The starting design was a 77-residue minibinder directed against 3-dehydroquinate dehydratase from Bacillota. All structures and binding effects described here were computed, and none was measured.

Target sequence: MKRVLVILGPNLNMVGVREKGVYGDETAESINLQILEHAQKLGYSCEIFQSNHEGDIIDKIHACRGNYDGVVLNAGALTHYSYALHDAIACVRIPFVETHMSNIHAREEFRHKSVIADVCAGQICGFGKFSYFLALDALKNLM

Starting binder sequence: GKVVRQIDVVFFLKKLKDKGRMQRLVDTMIKSATDALEEDLEGYTILSISHVESDAVDEGGNDRVVLSFTALYEEEQ

The binder's first strand lay along a target strand, with V10, F12 and K14 forming backbone hydrogen bonds to target C125, Q123 and A121. Its first helix covered a neighboring surface, placing L25, M29, A36 and L37 against a nonpolar patch of target F127, F130, L134, A138 and L142. Binder R21 and T28 hydrogen-bonded to target N141, while loop residue E59 formed a salt bridge with target K113. Each variant was made from, and compared with, the best design so far, termed the incumbent.

## Variant 1: M29R

With M29R, the binder's predicted hold on the target loosened sharply. The helix methionine had rested against target L134 and A138. No reliable pose was obtained with arginine, plausibly because this nonpolar site could not accommodate a charge. The starting design remained the incumbent.

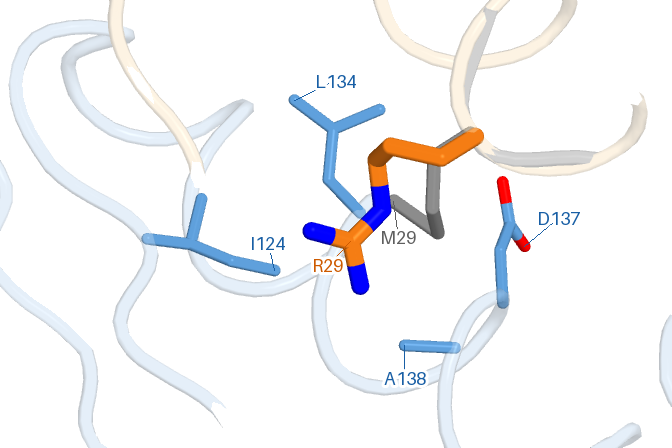
M29R, overlaid on the earlier pose, with the old side chain in gray, the new one in orange, and target I124, L134, D137 and A138 in blue. Only one of the repeated predictions is pictured each time, with dashes for its possible hydrogen bonds; only those that persist from model to model count as bonds in the text.

## Variant 2: L16D and A33M

Together, L16D and A33M were predicted to be strongly affinity-reducing and were discarded. Aspartate in the binder loop gave up the leucine's contact with target L142, while the helix methionine pressed on target L134, which alanine had only grazed. Hydrogen bonds from binder V10 and R21 to the target backbone also disappeared. Either lost nonpolar contact or added bulk could have unsettled the interface.

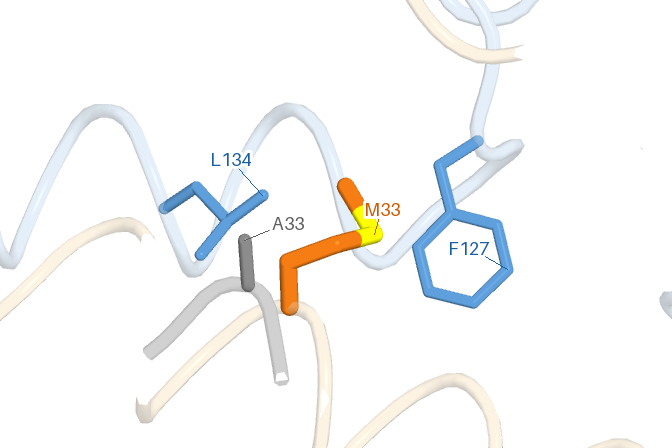
A33M with target F127 and L134.

## Variant 3: R24L

In the model, the R24L variant performed better than the incumbent and replaced it. Arginine at this helix position had scarcely reached target N141, whereas leucine settled against it, perhaps offering a more compact surface. Binder K14 also gained contacts with target D118 and C120, although binder R21, T28 and M29 each gave up some contact.

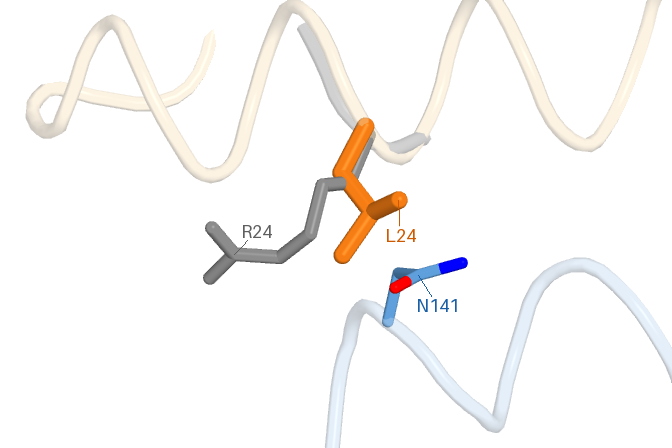
R24L with target N141.

## Variant 4: G60K

Where G60K was made, predicted affinity slipped, and the incumbent stood. The loop glycine had only skimmed target D118; lysine lay against it and formed a salt bridge. Meanwhile, binder K14 lost its contacts with target D118 and C120. The new charge pair looked suitable, and the contacts did not clearly explain the decline.

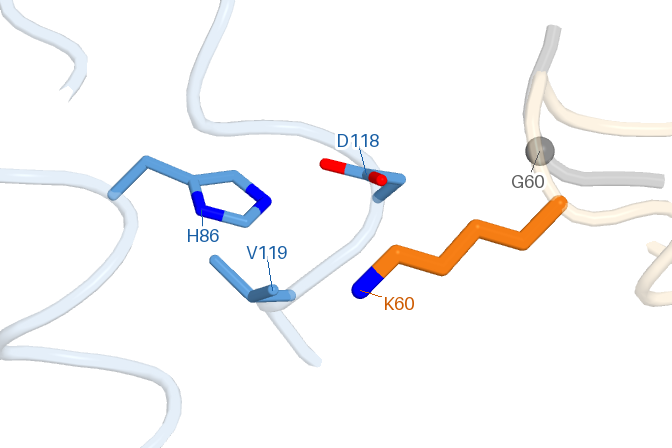
G60K with target H86, D118 and V119.

## Variant 5: E42P

The computed effect of E42P was reduced target engagement, and the change was dropped. Neither residue at this binder loop position touched the target consistently, although binder K14 no longer rested on target D118 and C120. Proline may have constrained the loop, but no direct contact accounted for the result.

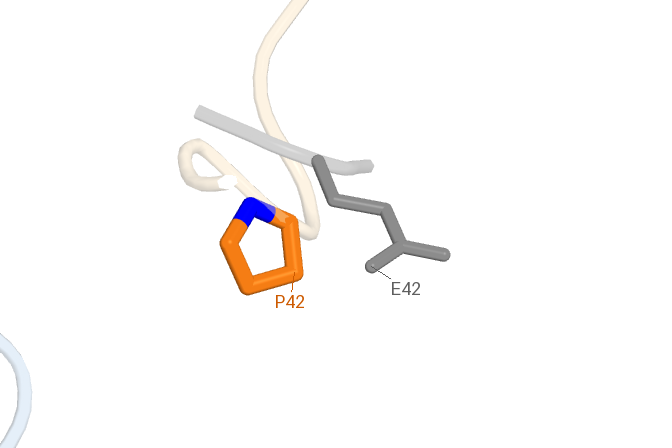
E42P, with the old binder overlaid on the new pose and no target residue near enough to draw.

## Variant 6: R21T

R21T was predicted to be highly unfavorable for binding and was not retained. The helix arginine had hydrogen-bonded to the backbone of target N141, which threonine hardly contacted, and binder K14 again drew away from target D118 and C120. Threonine was probably too short to reach the backbone at the end of the target helix.

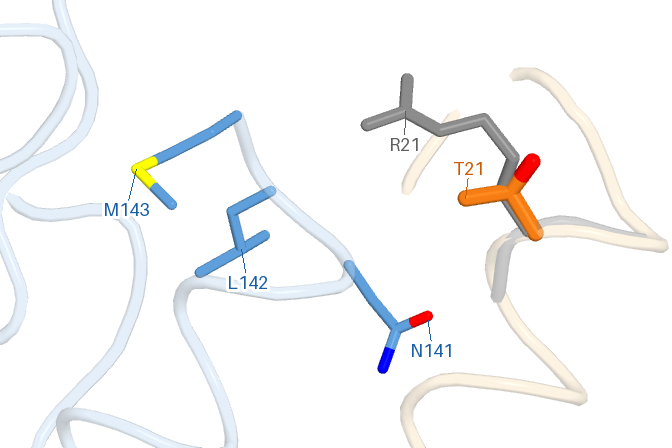
R21T with target N141, L142 and M143.

## Variant 7: A33W

With A33W, the modelled hold on the target weakened greatly, so alanine was kept. Its methyl group had sat against target F127, and the tryptophan variant could not be placed with confidence. The large indole ring presumably kept the binder helix from seating.

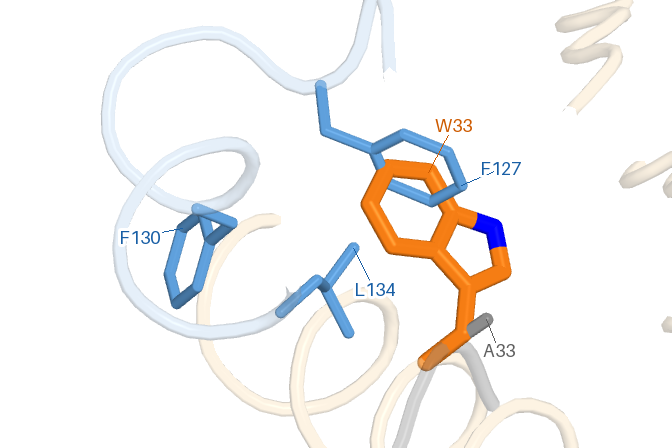
A33W, overlaid on the earlier pose, with target F127, F130 and L134.

## Variant 8: M29R

M29R, now in the R24L background, was predicted to be severely affinity-reducing and was again rejected. Here methionine had contacted target D137 and A138, and arginine once more left the pose uncertain. The nearby acidic side chain apparently could not offset placing a charge in a largely nonpolar site.

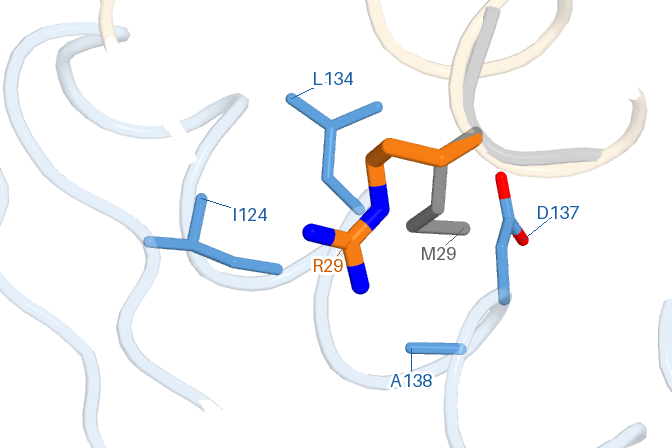
M29R, overlaid on the earlier pose, with target I124, L134, D137 and A138.

## Variant 9: V9A

The V9A variant was computed to perform far better than the incumbent and took its place. Alanine on the first strand kept valine's contacts with target G126 and F127. Binder D8 gained a backbone hydrogen bond to target N103, and binder V10 and M29 came to rest on target C125 and L134, respectively. The smaller side chain may have let the strand sit closer. The gain came despite binder K14 losing its contacts with target D118 and C120.

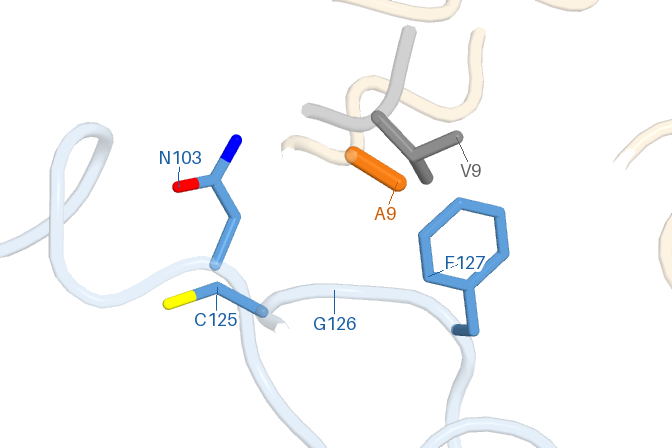
V9A with target N103, C125, G126 and F127.

## Variant 10: F11I and G60K

Where F11I and G60K were combined, predicted affinity climbed, and both were carried forward. The strand isoleucine retained target I124 and F127 but lacked phenylalanine's reach to L134. The loop lysine formed a salt bridge with target D118 and, this time, a hydrogen bond to target H86. Binder K14 also regained its hydrogen bond to the target D118 backbone. G60K alone had fared worse before V9A was present, so the benefit could have reflected isoleucine, the altered background or their combination.

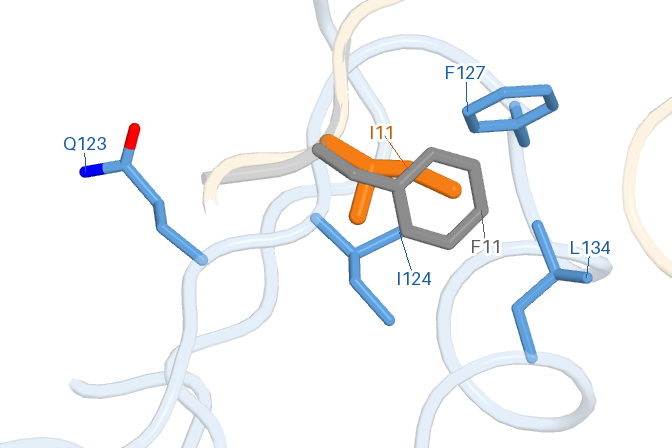
F11I with target Q123, I124, F127 and L134.

## Variant 11: I11Q

With I11Q, modelled target engagement was reduced relative to the incumbent, which stayed in place. Glutamine kept the contact with target I124 but not F127, and binder K60 lost its hydrogen bond to target H86. A polar amide likely suited this hydrophobic surface less well than isoleucine.

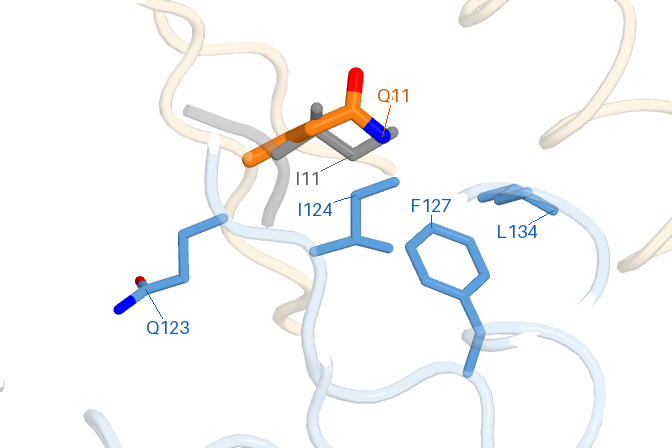
I11Q with target Q123, I124, F127 and L134.

## Variant 12: A9S and F12T

A9S with F12T was predicted to be roughly neutral for binding, and neither was adopted. Serine preserved alanine's contacts and added a hydrogen bond to the backbone of target G126. Threonine maintained strand pairing with target Q123 but lost the aromatic ring's packing against that residue and target H105. A gain and a loss may have cancelled, or both may have mattered little.

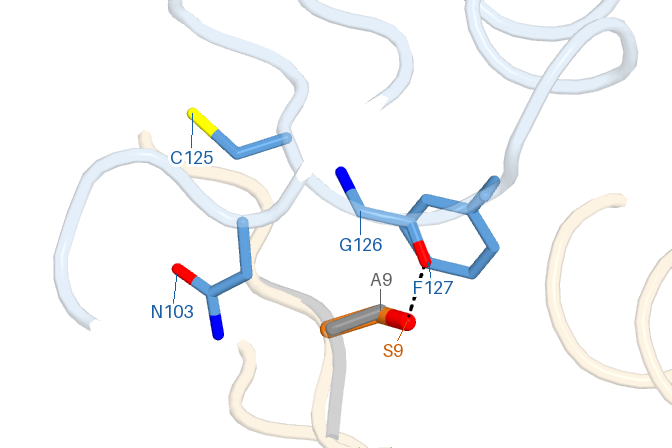
A9S with target N103, C125, G126 and F127.

## Variant 13: I7E and Y44V

With I7E and Y44V, the predicted hold was essentially unchanged, and the incumbent was retained. Binder strand position 7 only brushed target G126 as either residue, and loop position 44 made no lasting target contact. Their peripheral locations probably explained the tolerance.

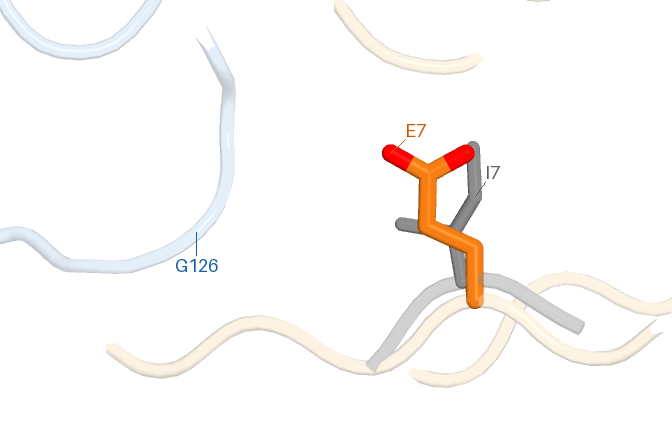
I7E with target G126.

## Variant 14: V10K

V10K was computed to be about affinity-neutral and was not carried forward. Lysine exchanged valine's side-chain contact with target C125 for one with target H105, while the backbone hydrogen bond to C125 persisted. This suggested that strand pairing mattered more here than side-chain identity.

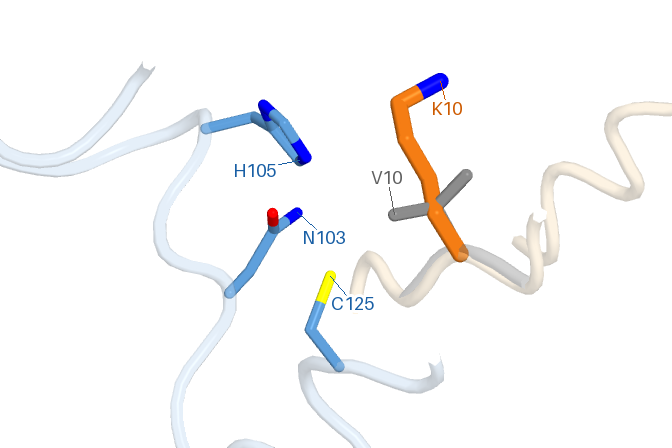
V10K with target N103, H105 and C125.

## Variant 15: A9M and S32W

The variant carrying A9M and S32W performed far worse than the incumbent in the prediction and was set aside. Methionine still contacted target G126 and F127. The helix tryptophan, like serine, hydrogen-bonded to target D137, and it also spread over target H38 and L134, but binder L24 and T28 lost their contacts with target N141. Bulk at either site may have displaced the binder; the effects were not separated.

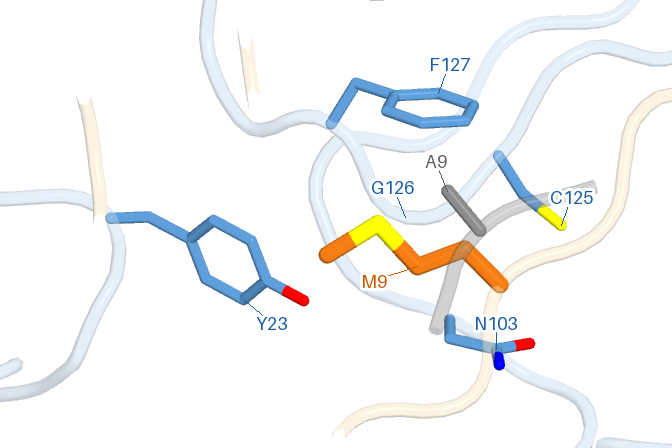
A9M with target Y23, N103, C125, G126 and F127.

## Variant 16: L13I

Where L13I was made, expected affinity was largely preserved, and leucine was kept. Both isomers made only glancing contact from the binder strand to target A121 and G122, so moving the branch point probably altered little.

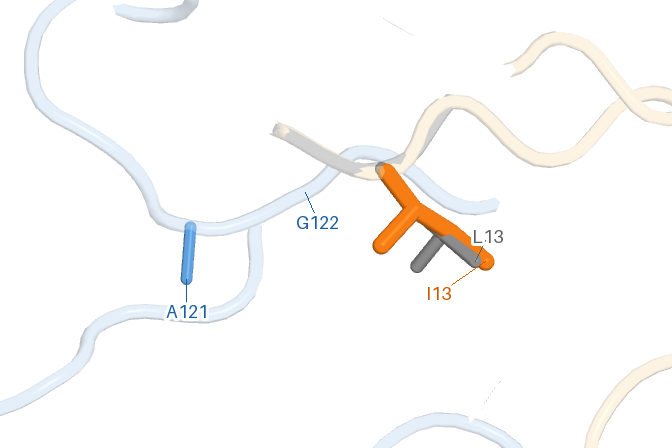
L13I with target A121 and G122.

## Variant 17: S68N

S68N left predicted target engagement comparable to that of the incumbent and was not adopted. Neither polar side chain, on the binder's third strand, made sustained contact with the target.

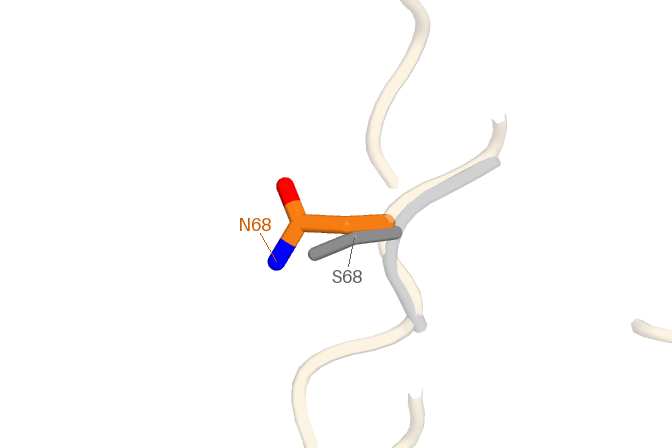
S68N, with no target residue near enough to draw.

## Final design and target preferences

The best design overall was variant 10, which carried V9A, F11I, R24L and G60K. It was predicted to bind far better than the starting design, and its interface was modelled with confidence.

Final binder sequence: GKVVRQIDAVIFLKKLKDKGRMQLLVDTMIKSATDALEEDLEGYTILSISHVESDAVDEKGNDRVVLSFTALYEEEQ

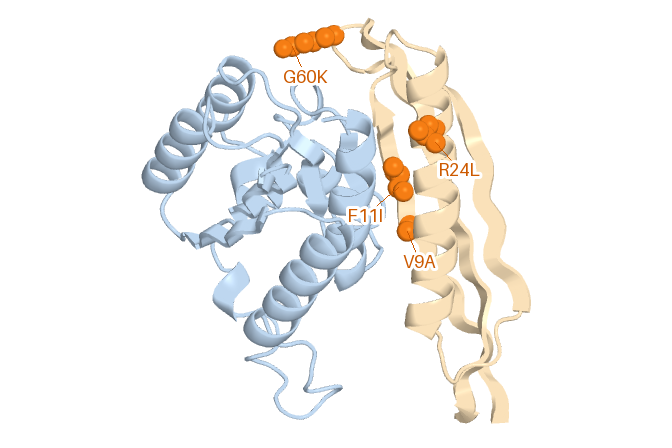
The final complex, with the target in pale blue, the binder in pale orange, and side chains that differ from the start as orange spheres.

The predictions favored a binder strand paired through the backbone of positions 10, 12 and 14 with target C125, Q123 and A121. Along it, they preferred a small residue at 9, facing target G126 and F127, and a hydrophobic one at 11, facing target I124. Position 10 tolerated lysine, and the changes tried at peripheral positions 7, 13, 44 and 68 made little difference.

On the binder helix, they favored a long hydrogen-bond donor at 21 and leucine at 24, both beside target N141, with methionine at 29 and alanine at 33 against the nonpolar patch. Lysine at binder position 60 complemented target D118 and H86, but featured in an improvement only alongside A9 and I11. The predictions disfavored arginine at 29, threonine at 21, a polar amide at 11, proline at 42 and bulk at 33. Less certainly, since these changes came in pairs, they also argued against aspartate at 16 and large residues at 9 and 32.